The surface to be bound here is crowded with positive charge. Lysines and arginines stand along a helix and the loop beside it, while a second helix offers acidic side chains, a tyrosine and a few greasy ones. A binder has to answer the basic groups with acid, hydrogen bonds or flat surface, and still find enough oily contact to hold on. The target is an HNHc domain containing protein from an uncultured Caudovirales phage; HNH domains are best known from DNA-cutting enzymes. The binder is a nanobody, numbered here straight along its chain rather than by an antibody scheme. All structures and binding effects below are computed by a model, not measured, and whether any of these designs really binds is unknown.

Target sequence: MKRSTIRRTIKHKDPVTPGVRELVLKRDRGCIASRIGMPGLCGSQFGPSPYPTLEIDHVNNAGLGKRGPSTQENLVTLCGLHHRMKTEQGRIWRPKINDYLSELYSES

Starting nanobody: QVQLQESGGGLVQAGGSLRLSCAVSGISSLPKLMYWYRQAPGKQRELVAIILKNGNTDYADSAKGRFTISRDNTKNTVYLQMDNLKPEDTAVYYCNALRRNTDYWGQGTQVTVSS

Predicted starting complex, target first:
């Protein structure tokens, strides 16, 4: 099947399902920035809040400007501040996030 | 069935130290992420510390510099060393593991810090 504009648009929809989102949030217990050495304080960490500003980051891209898969092995939890930092400085932070995920999912 | 058993709680004077243990059974190795939580009377359960299999750690602000989480993968045991204890540290302390998208909790161990 060729990559048509219509079929490529349909085939590239890969949302994070509620089940996967829940798993990743429970796994990470909040923003993982400090575990990988990202500097700065999280915005939501400064007080009790039932509404933390937590976001799910697609760590690796799939090429062609597309996000990588919406599976737990490619997703992490970052607060809004650190998610922007990862996006702006991806060459620095993506390898460290991948080391974190590799530790979680490698068999030993 | 995965089971978590905390021990090492008790009554201690402010400034004192306690070492909590969490023995994990029903699996051949500790989960890759292990956690300590605590819950004071009338408060929500709060995260205290996280440890990864490779030894990397993370702490709540209230615990940094005073508490140390560690793990012994050969004994399937996680520890929480608590130093310079304060009355505000009085709580039931829980060991927690997430394995295959299921949370496992111990029954908790009481820590009471007198002034």
């Amino acid at each position: 099947m060729k990559r048509s504009t219509i079929r490529r648009t349909i085939k590239h929809k890969d949302p994070v399902t509620p089940g996967v989102r829940e798993l990743v949030l429970k796994r990470d217990r909040g923003c993982i920035a400090s575990r990988i050495g990202m500097p700065g304080l999280c915005g939501s960490q400064f007080g009790p809040s039932p509404y933390p500003t937590l976001e799910i980051d697609h760590v690796n891209n799939a090429g062609l400007g597309k996000r990588g898969p919406s599976t737990q092995e490619n997703l992490v939890t970052l607060c809004g501040l650190h998610h922007r930092m990862k996006t702006e400085q991806g060459r620095i932070w993506r390898p460290k996030i991948n080391d974190y995920l590799s530790e979680l999912y490698s068999e030993s | 069935q995965v089971q978590l058993q905390e021990s090492g709680g008790g009554l201690v004077q402010a400034g004192g130290s306690l070492r909590l243990s969490c023995a994990v059974s029903g699996i051949s190795s500790l989960p890759k992420l292990m956690y300590w939580y605590r819950q004071a009377p009338g408060k929500q359960r709060e995260l205290v510390a996280i440890i990864l299999k490779n030894g990397n750690t993370d702490y709540a602000d209230s615990a940094k510099g005073r508490f140390t989480i560690s793990r012994d993968n050969t004994k399937n045991t996680v520890y929480l060393q608590m130093d310079n204890l304060k009355p505000e540290d009085t709580a039931v302390y829980y060991c927690n593991a997430l394995r295959r998208n299921t949370d496992y909790w111990g029954q908790g161990t009481q820590v009471t810090v007198s002034s």

In the starting model, the binder's CDR1 places K32 and L33 against the target's L104, and Y35 beside R27 and R29. CDR2 reaches Y100 through L52, E103 through N54, and S34 and R35 through D58. CDR3 brings L98 to K26 and R27, N101 to L23, and D103 to the charges of K26 and R29. Y37 and N96 each hydrogen-bond to R29. This is the first current lead.

Tagged N54S, T57V and D58L, the binder is now predicted to bind the target less readily. All three swaps are in CDR2. Before them, N54 packs on the target's E103 and hydrogen-bonds to it through its own backbone, T57 makes only slight contact with R35, and D58 pairs with R35 and hydrogen-bonds to S34. The model does not settle on a pose for the variant, so its new contacts cannot be read. One likely cost is charge: leucine cannot pair with R35 as aspartate does. The current lead stays as it was.

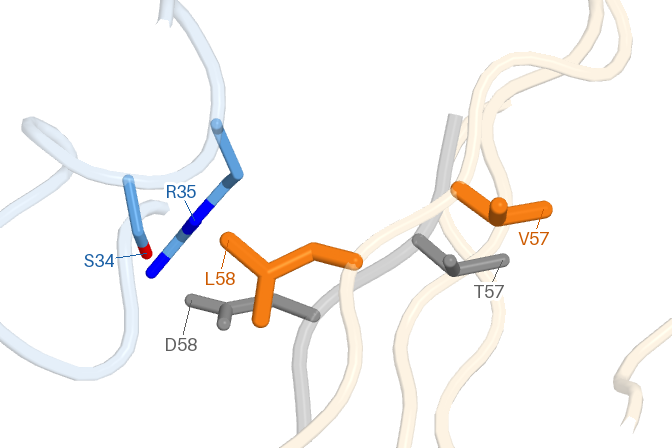
D58L and T57V beside the target's S34 and R35, with the old side chains in gray, the new ones in orange and the target's residues in blue. Here and below, any dashes link polar atoms that lie close in one sampled model; a bond that most other predictions lack is treated as absent in the text.

Binding to the target under D58T and N101D is predicted to be impaired. D58 again gives up its place opposite R35 and S34, and N101, in CDR3, starts out packed on the target's L23. The variant's placement is too uncertain to show what replaces these contacts. Threonine is polar but uncharged, so the lost salt bridge to R35 may again be part of the cost, though N101D changes at the same time. Neither swap is kept.

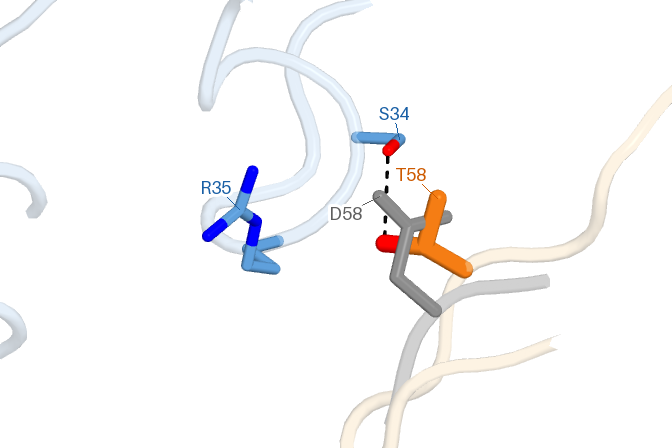
D58T beside the target's S34 and R35.

Set against the current lead, the candidate with Y35R and N101S is predicted to be far worse. Y35 sits in CDR1, where its side chain hydrogen-bonds to the backbone of the target's R27 and packs on R29. N101 is the CDR3 residue that touches L23. No dependable pose emerges for the pair. Arginine at 35 probably adds positive charge where the target already has plenty, but the share owed to N101S is unknown. The current lead is unchanged.

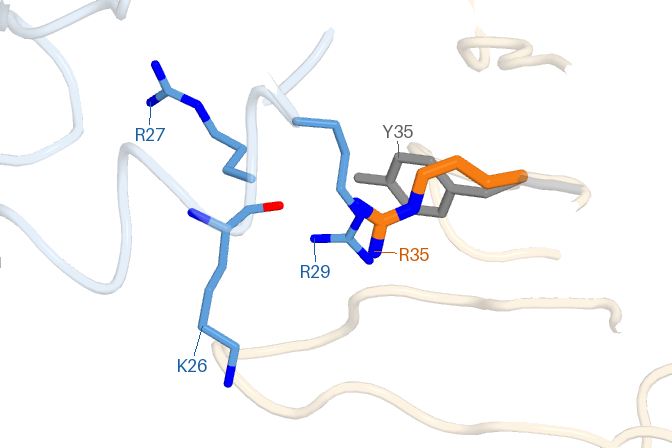
Y35R, with the variant laid onto the earlier design's pose, near the target's K26, R27 and R29.

Binding verdict for N54K and G55F in the binder: predicted improved. Both swaps sit at the tip of CDR2. N54 loses its packing and backbone hydrogen bond with the target's E103, and neither K54 nor F55 shows a lasting contact of its own in this model. The one listed gain is nearby, where L52 now also packs on L104. The contacts do not really explain the improvement, nor do they say which swap brings it. Both are carried forward, and this is the new current lead.

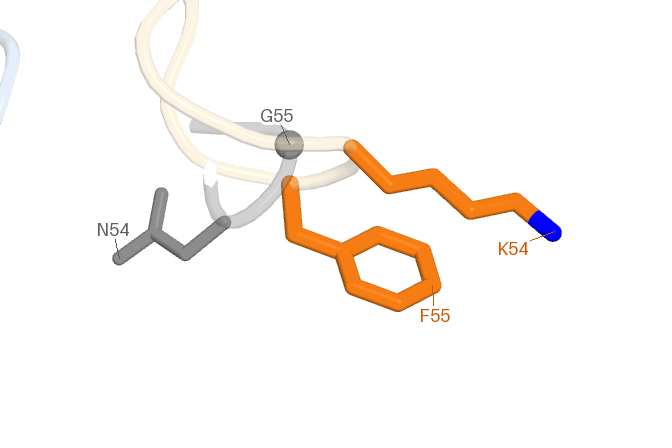
N54K and G55F, with the old binder laid onto the new pose; no target residue is close enough to be drawn.

For S29Q, Y35Q and N56D, the predicted direction of binding to the target is steeply downward. S29 has no steady contact to lose, and N56 only grazes R35 and Y100. Y35 is the substantial one, still packed on R29 and hydrogen-bonded to the backbone of R27. The variant's pose is not reliable enough to describe. Glutamine is polar but has no ring to set against R29, which may be why it is a poor replacement. All three swaps are dropped.

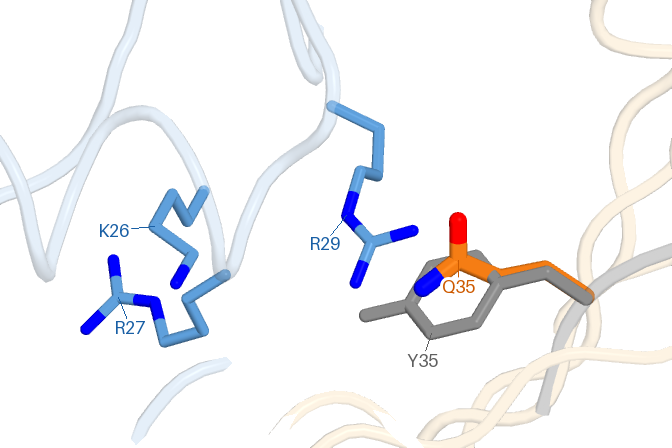
Y35Q, with the variant laid onto the earlier design's pose, near the target's K26, R27 and R29.

Tagged L52G and L98I, the binder is now predicted to bind the target much less readily. L52, in CDR2, packs on the target's Y100, E103 and L104; L98, in CDR3, packs on K26 and R27. The model offers no trustworthy arrangement for the changed side chains. Glycine removes the whole greasy side chain at 52, a plausible source of much of the loss, while the effect of the gentler L98I cannot be separated from it. The current lead holds.

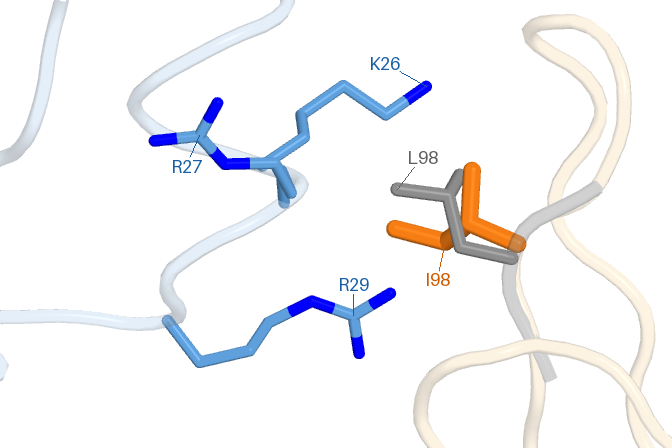
L98I, with the variant laid onto the earlier design's pose, near the target's K26, R27 and R29.

Binding to the target under K32P, Y35S and L52Y is predicted to be severely impaired. K32 packs on L104 and hydrogen-bonds to S106 and to the backbones of E103 and S106. Y35 and L52 hold the contacts already described. With all three altered, the pose is no longer clear. Proline and serine are both short of what they replace: the first has no charged amine, the second no ring. How L52Y would fare alone remains open, and nothing here is carried forward.

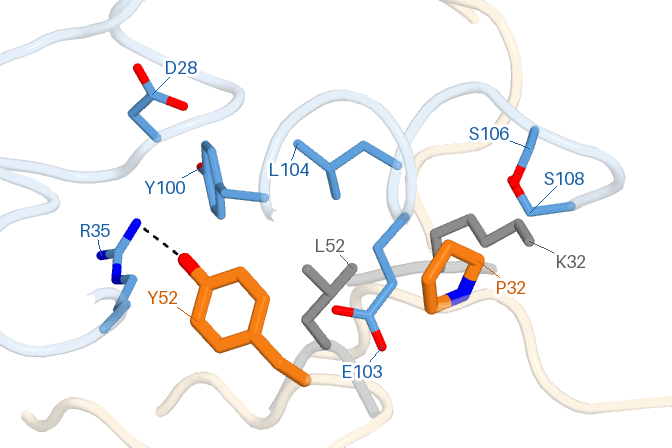
K32P and L52Y near the target's D28, R35, Y100, E103, L104, S106 and S108.

Compared with the current lead, L33I with D58T is predicted to come out far worse. L33, in CDR1, packs on R27 and L104, and D58 still bridges to R35 and hydrogen-bonds to S34. The variant has no well-defined pose. Isoleucine is as greasy as leucine but branches closer to the backbone, so shape may matter at 33. D58T also accompanies an earlier decline, however, so the blame cannot be divided. Both positions keep their residues.

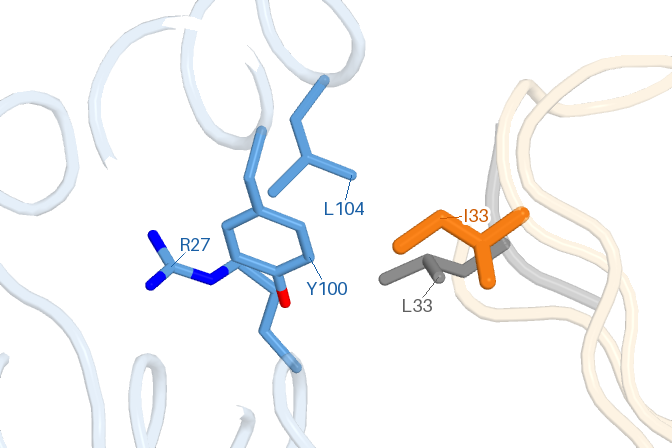
L33I near the target's R27, Y100 and L104.

Binding verdict for S29G, K32I and L98S in the binder: predicted much worsened. S29 has no steady contact, but K32 holds its hydrogen bonds around E103 and S106, and L98 its packing on K26 and R27. The model cannot place the new version with confidence. Isoleucine is greasy enough for L104 but cannot make the side-chain hydrogen bonds that lysine makes, a likely part of the loss alongside the trimming of L98. The current lead does not move.

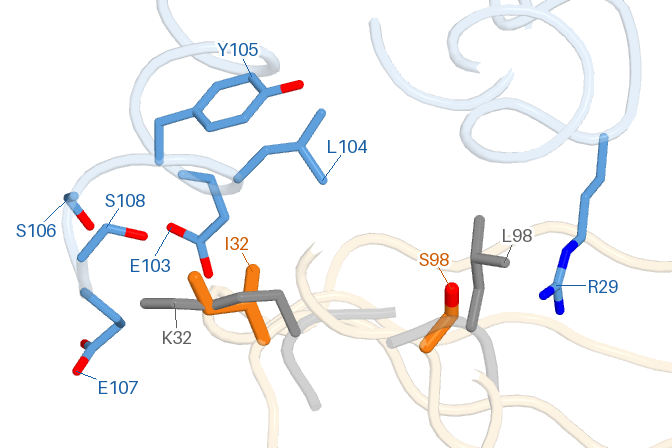
K32I and L98S near the target's R29, E103, L104, Y105, S106, E107 and S108.

For T57P and D58W, the predicted direction of binding to the target is upward. T57 has only a slight contact with R35, and P57 has no steady one. W58 gives up the salt bridge to R35 and the hydrogen bond to S34, yet still packs on R35. Around it, L52 shifts from E103 and L104 toward R35, and F55 now packs on I36. A broad aromatic face can suit an arginine, which may repay the lost charge pair, though P57 could also contribute. Both swaps join the current lead.

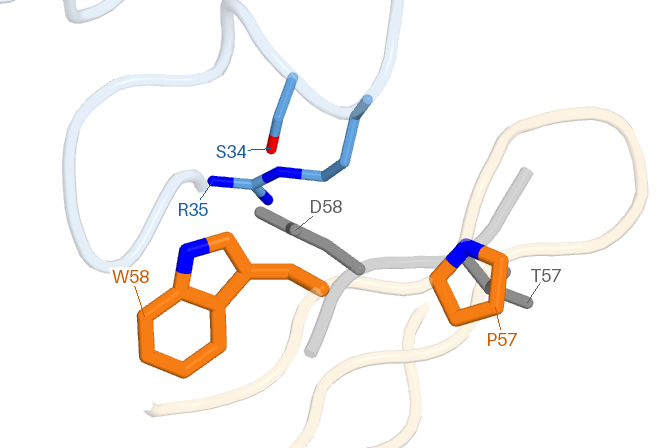
D58W and T57P beside the target's S34 and R35.

Tagged K54G and D103E, the binder is now predicted to bind the target more readily. K54, by now resting on the target's E103 with a backbone hydrogen bond, becomes a glycine without steady contact. In CDR3, D103 bridges to K26 and R29, while its replacement, the binder's E103, is modelled bridging to R29 alone. Elsewhere, K32 gains a salt bridge to the target's E103, and L52 returns to E103 and L104. Glutamate keeps the negative charge that R29 favors, but the two swaps are not separated. Both are carried forward.

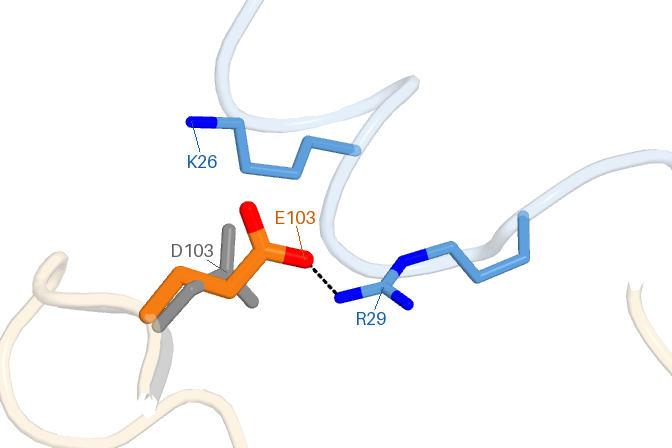
D103E near the target's K26 and R29.

Binding to the target under S29L and N101L is predicted to be preserved. L29 has no steady contact, just like the serine before it. L101 packs on the target's L23 as N101 does, and K32 adds a hydrogen bond to the backbone of S108. A greasy side chain is a natural neighbor for L23, which may be why the exchange is tolerated. With no clear gain, the current lead keeps S29 and N101.

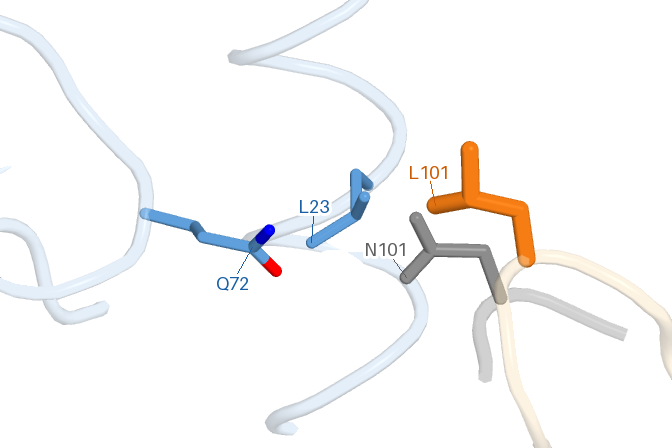
N101L near the target's L23 and Q72.

Measured against the current lead, the candidate carrying Y35E, N96Q and N101V is predicted to be far worse. Y35 packs on R29, N96 hydrogen-bonds to R29, and N101 packs on L23. No firm pose is available for the variant. Glutamate brings a charge opposite to that of R29, yet the result is still poor, which suggests that charge alone does not replace the tyrosine ring. N96Q and N101V may add to the damage, and all three are set aside.

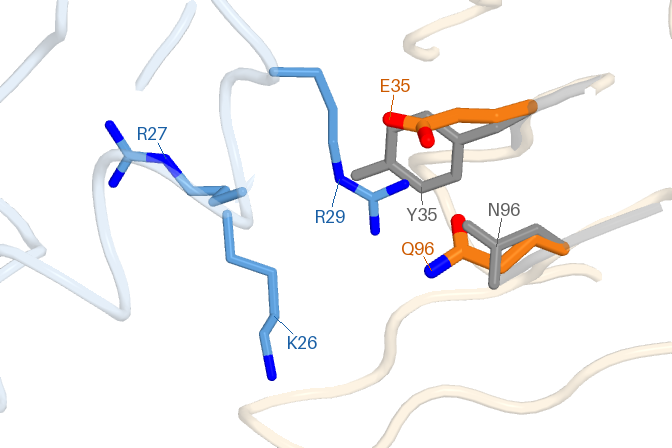
Y35E and N96Q, with the variant laid onto the earlier design's pose, near the target's K26, R27 and R29.

Binding verdict for K32T, Y35D and F55T in the binder: predicted badly worsened. K32 now has both a salt bridge to the target's E103 and hydrogen bonds around S106. F55 has become a broad contact, packing on R35, I36, D99, Y100 and E103. The replacements are all smaller, and their pose is unresolved. The likeliest common thread is lost size, together with the lost charge at 32, but no single swap can be held responsible. The current lead is retained.

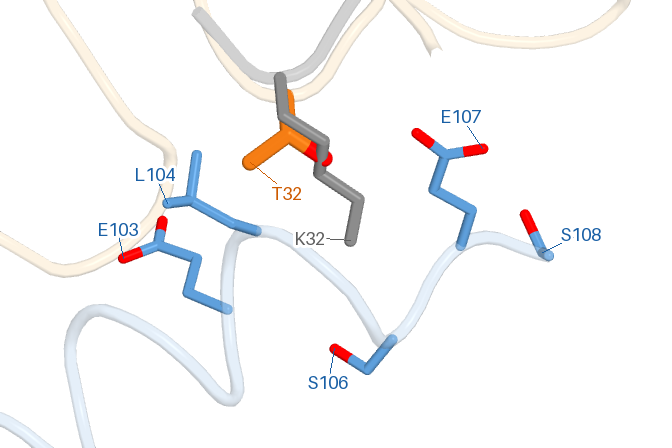
K32T near the target's E103, L104, S106, E107 and S108.

For R100L and N101L, the predicted direction of binding to the target is downward. R100 has no steady contact before the swap, and L100 has none after it. L101 still packs on L23, and the binder's E103 adds packing on K26. These contacts do not explain the decline. N101L is tolerated beside S29L, which casts some suspicion on the loss of R100, but the different partner prevents a firm reading. R100 and N101 stay.

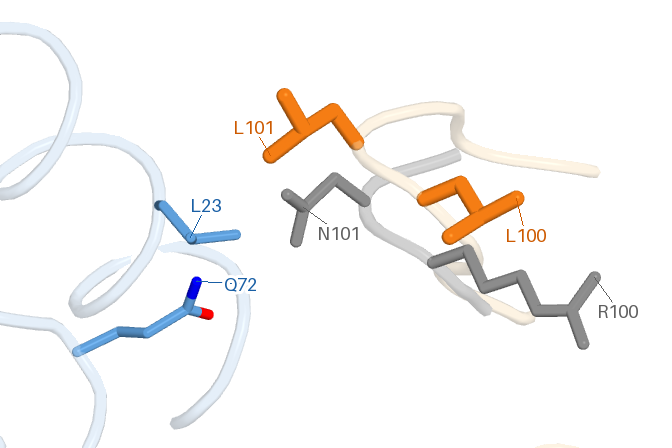
N101L and R100L near the target's L23 and Q72.

Tagged S29L, Y35F and R99H, the binder is now predicted to bind the target more readily. F35 loses the hydrogen bond to the backbone of R27 but keeps its packing on R29. Neither L29 nor H99 has a steady contact, and the residues they replace have none either. The ring at 35 therefore seems to matter more than its hydroxyl, although the source of the gain is not isolated. All three swaps enter the current lead.

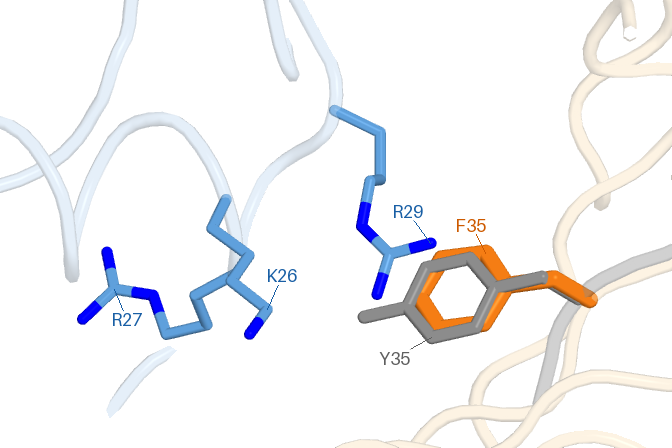
Y35F near the target's K26, R27 and R29.

Binding to the target under K32H and W58Q is predicted to be severely impaired, this time with readable contacts. H32 hydrogen-bonds to E103 and S106 but loses the salt bridge to E103 and the packing on L104. Q58 still packs on R35 and adds hydrogen bonds to R35 and to the backbone of C31. N101 also loses L23. More hydrogen bonds evidently do not compensate; the missing full charge at 32 and aromatic ring at 58 are likely, though unseparated, reasons. Neither swap is kept.

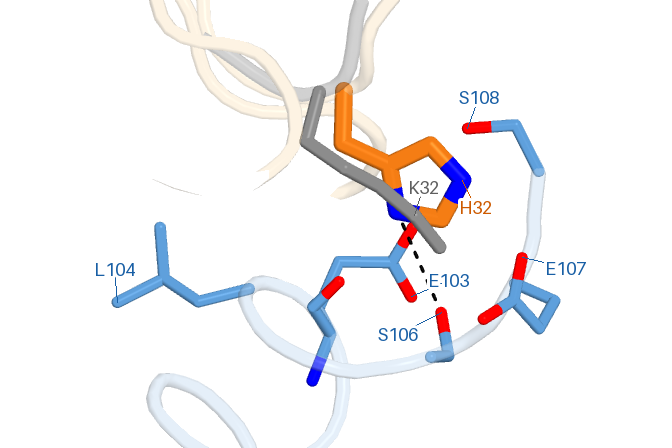
K32H near the target's E103, L104, S106, E107 and S108.

The overall best is therefore the design with L29, F35, G54, F55, P57, W58, H99 and E103 in place of the starting residues. It is predicted to bind far better than the starting nanobody, and its modelled interface is confident.

Final nanobody: QVQLQESGGGLVQAGGSLRLSCAVSGISLLPKLMFWYRQAPGKQRELVAIILKGFNPWYADSAKGRFTISRDNTKNTVYLQMDNLKPEDTAVYYCNALHRNTEYWGQGTQVTVSS

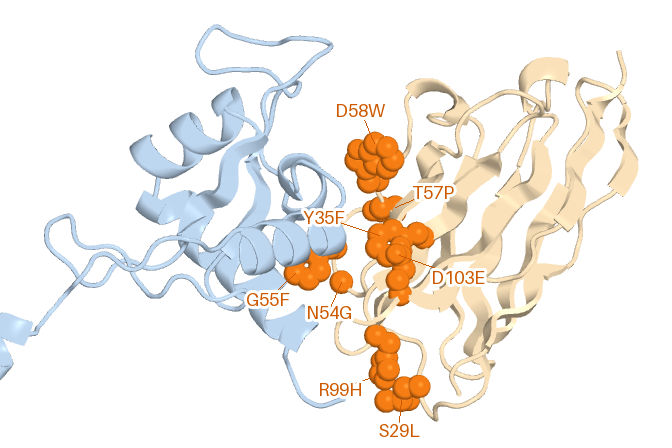
The whole final complex, with the target in pale blue, the binder in pale orange and the side chains that differ from the start as orange spheres.

What this target wants, as far as the predictions show, is a binder that meets its arginines with aromatic surface and well-placed acid while keeping a greasy core. At 35 they favor an aromatic ring against R29: phenylalanine appears in a gain, while arginine, glutamine, serine, glutamate and aspartate all appear in large losses, always with other swaps. At 58 they favor tryptophan against R35. The original aspartate also serves, but leucine, threonine and glutamine each accompany a decline.

Position 32 is best left as lysine, whose charge suits the target's E103; proline, isoleucine, threonine and histidine all fall in far worse candidates. L33, L52 and L98 supply the greasy contacts and are safest unchanged, although none is tested alone. F55 belongs with them, reaching I36 and Y100 in the final model. An acid at 103 answers K26 and R29, with glutamate part of a gain. N96 and Y37 both hydrogen-bond to R29. N96Q appears only in a poor combination, and Y37 is never varied.

Other places are more forgiving. Position 54 can be glycine, so its contact with E103 looks dispensable, and leucine at 101 can keep the touch on L23. R100 deserves caution, because its replacement accompanies a loss that the contacts do not explain. Above all, the predictions advise against trimming the greasy side chains, adding positive charge beside R29, or trading an aromatic ring for a small polar group merely to gain hydrogen bonds.